Engineering an antibody Fv against a CPCC domain protein

The target was a cysteine-rich CPCC domain-containing protein from Bacillota: MNSKVRCPVCGTEFKGGSFDDCPYCDWTYEFDDYTGMENDTDGVNPISLNQAKKLFSEGKNIWGDPLPPRK

The starting Fv, with heavy (HC) and light (LC) chains each numbered sequentially, was: VH: EVQLQQSGPGLVKPSQTLSLTCAISGDSITNRYSKWNWIRQSPSRGLEWLGRTFYKSKWINDYAVSVKSRITINPDTSKNQFSLQLNSVTPEDTAVYYCARSLGETPENPDSLDFDVWGQGTMVTVSS VL: QAVVTQPASVSGSPGQSITISCTGTSSDVRYLHYVSWYQQHPGKAPKLIIYEDDKRPSGISYRFSGSKSGNTASLTISGLQAEDEANYYCSSSWISPSFGGGTKVTVL

Predicted starting complex, target first:
Amino acid sequence: MNSKVRCPVCGTEFKGGSFDDCPYCDWTYEFDDYTGMENDTDGVNPISLNQAKKLFSEGKNIWGDPLPPRK
Amino acid sequence: EVQLQQSGPGLVKPSQTLSLTCAISGDSITNRYSKWNWIRQSPSRGLEWLGRTFYKSKWINDYAVSVKSRITINPDTSKNQFSLQLNSVTPEDTAVYYCARSLGETPENPDSLDFDVWGQGTMVTVSS
Amino acid sequence: QAVVTQPASVSGSPGQSITISCTGTSSDVRYLHYVSWYQQHPGKAPKLIIYEDDKRPSGISYRFSGSKSGNTASLTISGLQAEDEANYYCSSSWISPSFGGGTKVTVL
Repeated sequence: MNSKVRCPVCGTEFKGGSFDDCPYCDWTYEFDDYTGMENDTDGVNPISLNQAKKLFSEGKNIWGDPLPPRK
Repeated sequence: EVQLQQSGPGLVKPSQTLSLTCAISGDSITNRYSKWNWIRQSPSRGLEWLGRTFYKSKWINDYAVSVKSRITINPDTSKNQFSLQLNSVTPEDTAVYYCARSLGETPENPDSLDFDVWGQGTMVTVSS
Repeated sequence: QAVVTQPASVSGSPGQSITISCTGTSSDVRYLHYVSWYQQHPGKAPKLIIYEDDKRPSGISYRFSGSKSGNTASLTISGLQAEDEANYYCSSSWISPSFGGGTKVTVL
């Protein structure tokens, strides 16, 4: 039994751990909680959490590419 | 086939900087699914992960707490290599040093591998 | 200190099965996370033989199997052979990678 983390952008559960990438939207996991940091752009990801969520709402990963098919 | 080839001196004096290089063939140092690690092994401490570097639009470093104040891992994209610098060494830093690849999940393969490819190792002795 | 522990040595006779344990030192089972196993012969680099608790990389004999239950992961070597005599390390990767102290396997 292994714990997973939930991607803060797209909700996908994945292995997690420091700097592992979400396999759906490519967000790199860094923190359990982004309260107060939602617009920060100086972390490991090239864009902020809010910017990534906006791209996700448009069907795009953090690079602006179309999301892969689910399942 | 991915291979890692190490180079660097095997003898370093106390208080000086240990410096090693790992050359990558069969993969790109900027492959976003690969992370590039240094690990050392000594009789007293066994295997010890030191840190990693990887590329995500910029170079990211992640260092073990035990060495964080003394370690630097530098990529060199033009040579497809990455290096280890460990400052202010003492005899406690005597070990065999390995570079290693870890491989993350991809959309095509949900498996991740730590550590699937290792360099041959470099014995580094810290002695006056 | 150590995130995971292993017995110092395990021995068996040719053809037998042996099991090596890798136990988390914390009661929080998250620290025994996606366990890998490595085989290391003297003078050689470690070689990945099991990843993600129970998966074998291509080219690794099915005589090697991994499992995990609760706070203990196990490596089992069935049909023990002379070339299996080596040191075996487990690792866990919650937050950052951590290695067990290693187990020397002796084939009697």

Every structure and effect on binding described here was predicted by computation, not measured.

Round 1 tested HC F54L + LC R30H, which ranked level with the starting design and was not kept. HC Phe54 had rested against target Phe19, which leucine only grazed, and LC His30 gave up the arginine's contact with target Ser3. HC Lys35 left target Phe19 for a salt bridge with target Asp20, perhaps offsetting the losses.

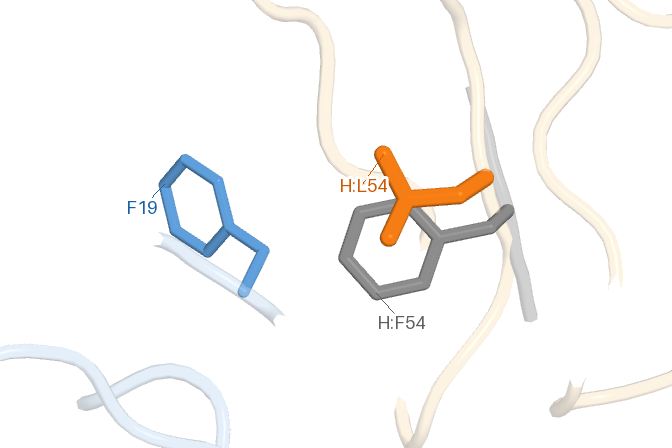
HC F54L beside target Phe19, with the old side chain gray, the new one orange and the target residue blue. Throughout, dashed lines are the polar contacts of just the one model drawn; the discussion ignores those that don't recur across predictions.

In round 2, LC Y31T ranked higher and became the parent. Neither side chain had a steady target contact, so the benefit was probably indirect. LC Trp94 gained contact with target Gly16, while HC Arg52 and Glu105 lost contacts with target Ser18 and Lys15, respectively.

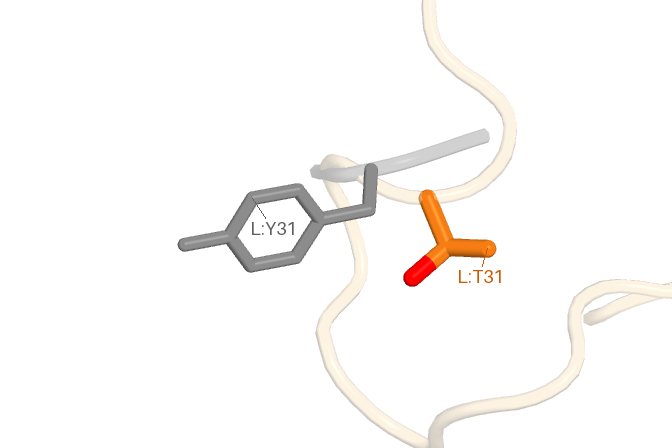
LC Y31T, with no target residue close enough to draw.

Round 3, HC K56E + LC Y34F + LC S93T, was strongly disfavored by the calculation and yielded no reliable complex. HC Lys56 had formed a salt bridge with target Asp21 and hydrogen bonds to target Thr28 and the Asp26 backbone. Glutamate would plausibly be repelled there, although its effect was not isolated from the LC mutations.

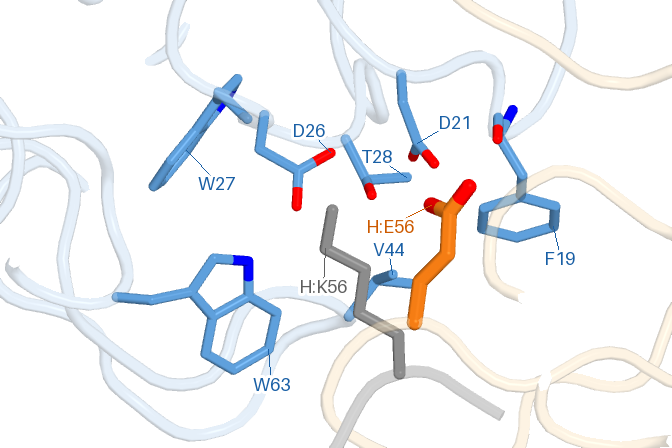
HC K56E laid onto the parent's pose, near target Asp21, Asp26, Thr28 and Trp63.

HC E108Y + LC I95R + LC P97Y came out ahead in the round 4 prediction and was carried forward. LC Ile95 had only brushed target Ser18, whereas Arg95 paired backbone to backbone with target Gly17 and hydrogen-bonded to the backbone of target Glu30. Arginine's reach and hydrogen-bond donors may have suited this site. The new tyrosines made little or no contact, and HC Arg52 gained bonds to target Ser18, but the credit belonged to the whole set.

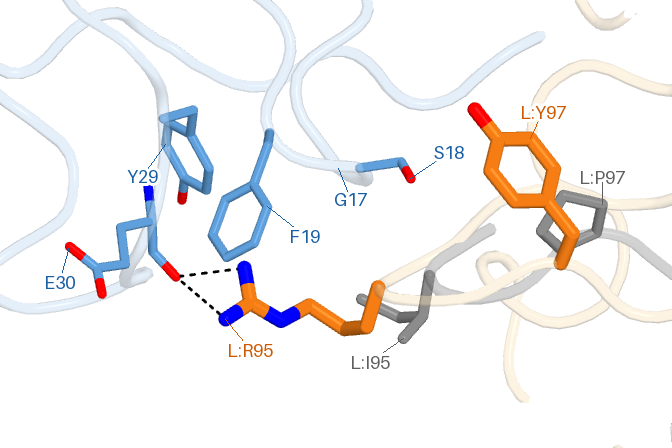
LC I95R + LC P97Y near target Gly17, Ser18 and Glu30.

In round 5, HC S57K + HC G104S + HC D111E was predicted to be tolerated without gain, so the parent stayed. HC position 57 exchanged target Trp63 for Pro46, HC Ser104 bonded to target Asp21, and HC position 111 remained unengaged. At target Asp26, a hydrogen bond from HC Tyr33 replaced the salt bridge from HC Arg32. These trades may have cancelled out.

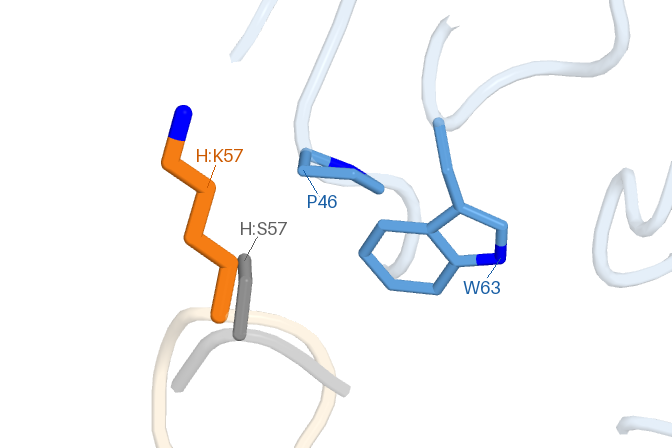
HC S57K near target Pro46 and Trp63.

Round 6 introduced HC F54V + HC S112Q, which ranked far lower. Valine lost the contact with target Phe19, as did the HC Lys35 side chain, and the hydrogen bond from HC position 112 moved from target Lys15 to Asp20. Since leucine had been tolerated at HC position 54, valine may have been too short, though the glutamine could also have been responsible.

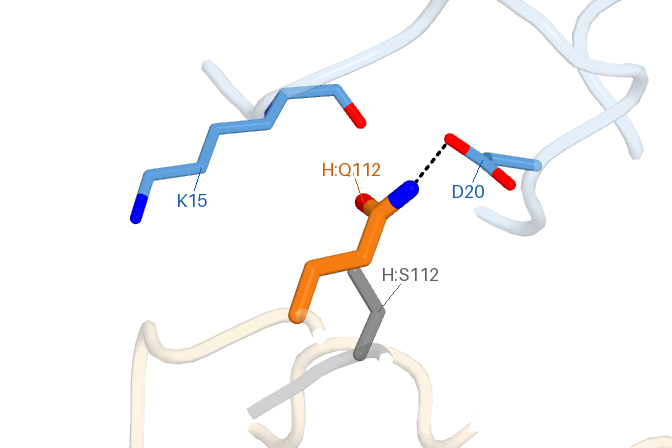
HC S112Q near target Lys15 and Asp20.

The calculation strongly disfavored round 7, HC R32K + HC P107F + LC D53H, and could not place the variant with confidence. In the parent, HC Arg32 had paired with target Asp26 and leaned on target Trp63, HC Pro107 had touched target Pro68, and LC Asp53 had hydrogen-bonded to target Asn2. Disturbing any of these could have mattered.

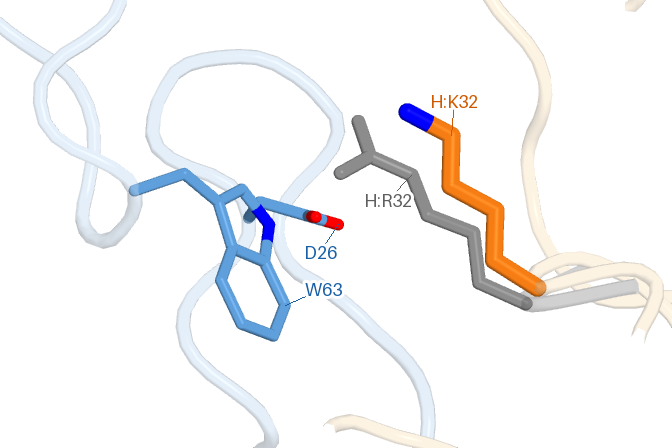
HC R32K laid onto the parent's pose, near target Asp26 and Trp63.

Round 8, HC R32T + HC Y108V + LC W94H, also came out far behind, with no dependable pose. Threonine could not supply the salt bridge of HC Arg32, and histidine offered less nonpolar surface than LC Trp94 had laid against target Val5 and Gly17. Both were likelier causes than the loss of HC Tyr108, which then had no steady contact.

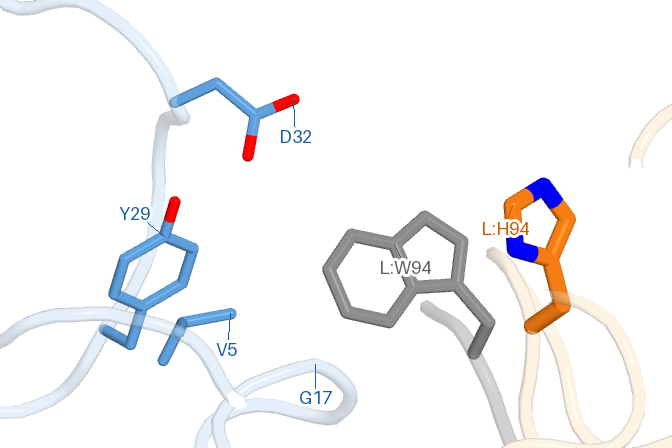
LC W94H laid onto the parent's pose, near target Val5, Gly17 and Tyr29.

In round 9, HC I60Y + HC P107I + LC R95I ranked lower. HC Tyr60 added hydrogen bonds to the backbone of target Gly43 and Val44, and HC Ile107 reached target Pro23 and Tyr24 as well as Pro68. However, LC position 95 lost its bonds to target Gly17 and Glu30, and HC Lys58 lost its bond to target Gly43. The losses apparently outweighed the gains, consistent with a useful role for LC Arg95.

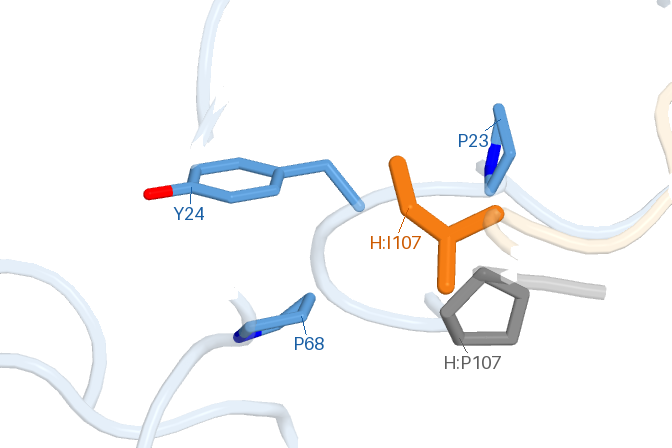
HC P107I near target Pro23, Tyr24 and Pro68.

LC S93K, tested alone in round 10, was predicted to be damaging. Serine had only skimmed the target, and lysine gained a salt bridge with target Asp20. Yet salt bridges from HC Asp114 to target Lys15 and from LC Arg30 to target Asp32 disappeared. A long cation so near target Lys15 may have unsettled the existing charge pairs.

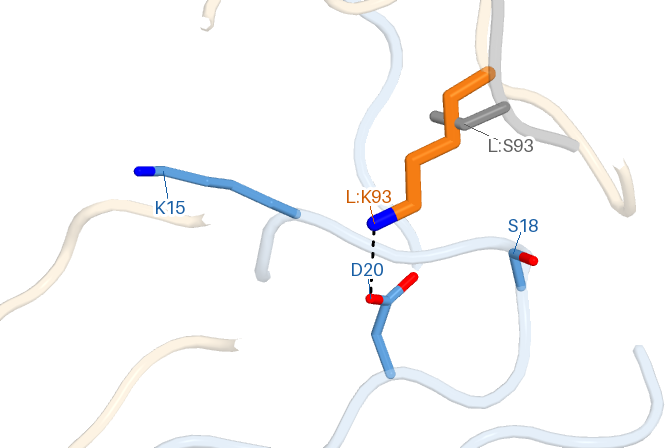
LC S93K near target Lys15, Ser18 and Asp20.

Round 11 brought HC L103G + HC G104S, which ranked higher and became the parent. Neither position held a steady target contact before or after, suggesting an effect on the shape of their loop, CDR-H3. HC Tyr33 engaged target Asp26, as it had in round 5, and HC Ser57 gained target Pro46, while HC Glu105 and Pro107 lost contacts.

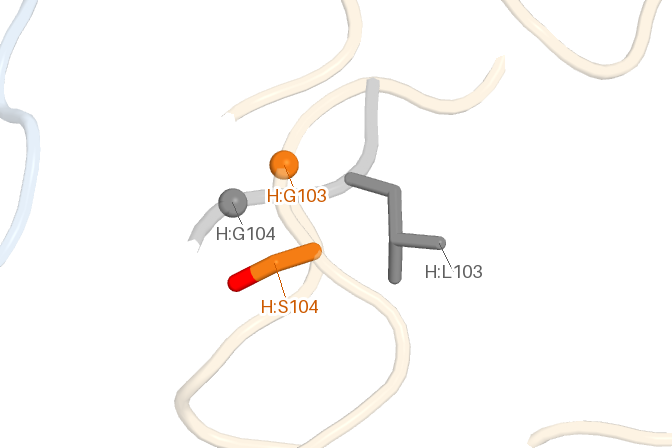
HC L103G + HC G104S, with no target residue close enough to draw.

In round 12, HC D114E + LC S96G fell behind in the prediction. Glutamate preserved the salt bridge with target Lys15 but brought its negative charge close to target Asp20, and HC Ser112 lost its bonds to both. A new backbone bond from LC Gly96 to target Ser18 seemingly did not compensate.

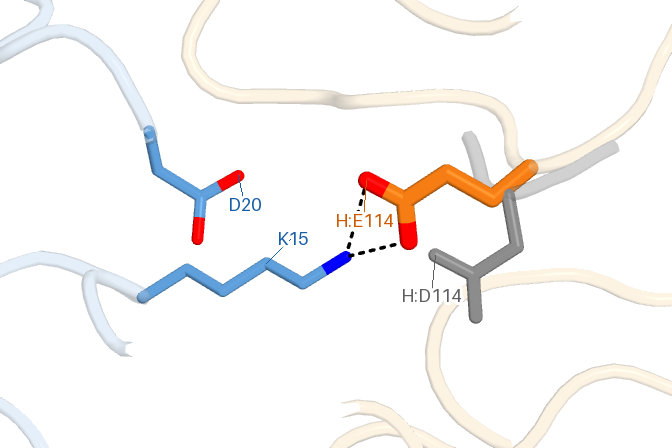
HC D114E near target Lys15 and Asp20.

HC S57K + HC S102G + HC E105P ranked far lower in round 13, leaving no trustworthy model of the complex. Of these HC positions, only Ser57 had held steady contacts, with target Pro46 and Trp63, and lysine there had been tolerated in round 5. Glycine loosens a backbone and proline restricts it, so a distorted CDR-H3 was a plausible cause.

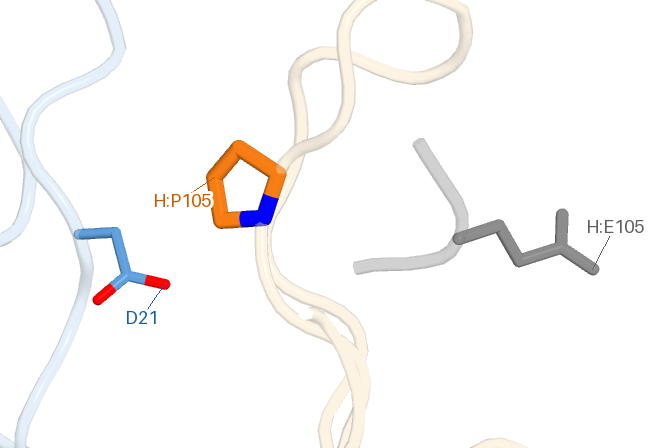
HC E105P laid onto the parent's pose, near target Asp21.

Round 14, HC K35V + LC W94T, was predicted to be severely damaging, again without a reliable pose. HC Lys35 had lain against target Phe19 and bonded to its backbone, while LC Trp94 had covered target Val5, Gly17 and Tyr29. Short, branched replacements probably could not fill either role, though their effects were not separated.

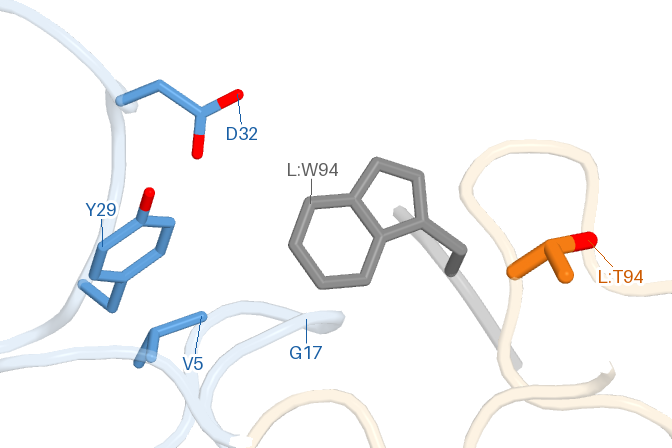
LC W94T laid onto the parent's pose, near target Val5, Gly17 and Tyr29.

In round 15, the calculation disfavored HC S57K + HC S102G + HC D114E. HC Lys57 retained the contacts with target Pro46 and Trp63, and HC position 102 stayed unengaged. As in round 12, HC Glu114 approached target Asp20 and HC Ser112 lost its bonds, implicating the glutamate. That a complex was still modelled also suggested that HC Pro105 had contributed to the larger drop in round 13.

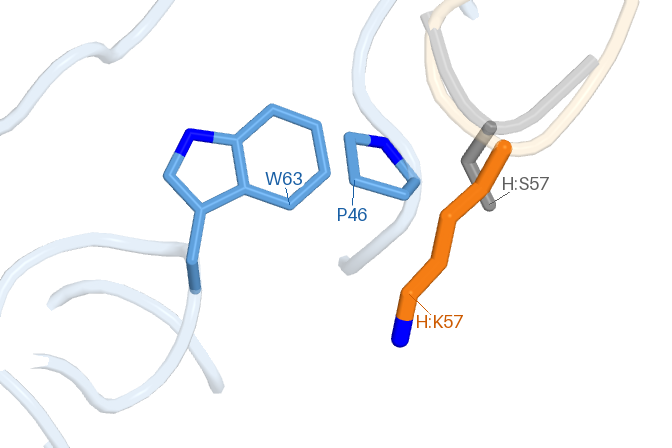
HC S57K beside target Pro46 and Trp63.

The best design came from round 11 and ranked far higher than the start, with a confidently predicted interface. It carried HC L103G + HC G104S + HC E108Y + LC Y31T + LC I95R + LC P97Y: VH: EVQLQQSGPGLVKPSQTLSLTCAISGDSITNRYSKWNWIRQSPSRGLEWLGRTFYKSKWINDYAVSVKSRITINPDTSKNQFSLQLNSVTPEDTAVYYCARSGSETPYNPDSLDFDVWGQGTMVTVSS VL: QAVVTQPASVSGSPGQSITISCTGTSSDVRTLHYVSWYQQHPGKAPKLIIYEDDKRPSGISYRFSGSKSGNTASLTISGLQAEDEANYYCSSSWRSYSFGGGTKVTVL

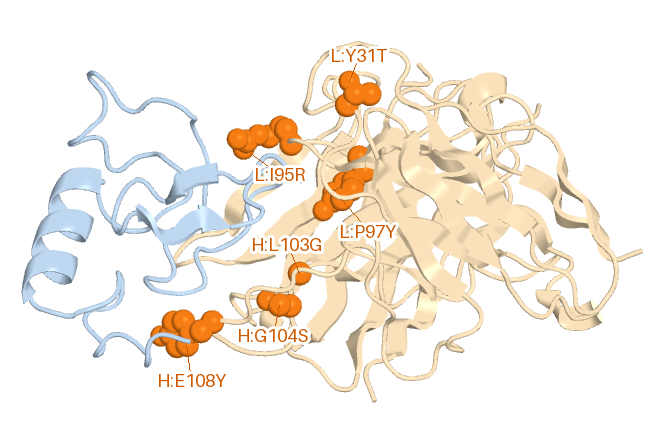
The final complex, with the target pale blue, the binder pale orange and mutated side chains as orange spheres.

The predictions favored a binder that surrounded target Phe19 with a sizeable hydrophobic residue at HC position 54 and the long side chains of HC Lys35, HC Arg52 and LC Arg95, which also bonded to the target backbone. They favored matched charges: HC Lys56 at target Asp21, LC Arg30 at target Asp32, and the short HC Asp114 at target Lys15, supported by HC Ser112. Aromatic residues extended the modelled interface, with LC Trp94 over target Val5 and Tyr29, HC Tyr33 at target Asp26, HC Tyr108 against target Pro23 and Pro68, and LC Tyr97 bonded to target Ser18. HC Arg32 and Ser57 lay against target Trp63, while the polar LC Asp53 and Lys68 held target Asn2.

Small residues at LC position 31 and, jointly, HC positions 103 and 104 were favored without steady contacts of their own. The calculations argued against lysine at LC position 93 and, from combined mutations only, against glutamate at HC positions 56 and 114, proline at HC position 105, valine at HC positions 35 and 54, and replacing HC Arg32 or LC Trp94. New contacts did not reliably pay when they displaced established ones.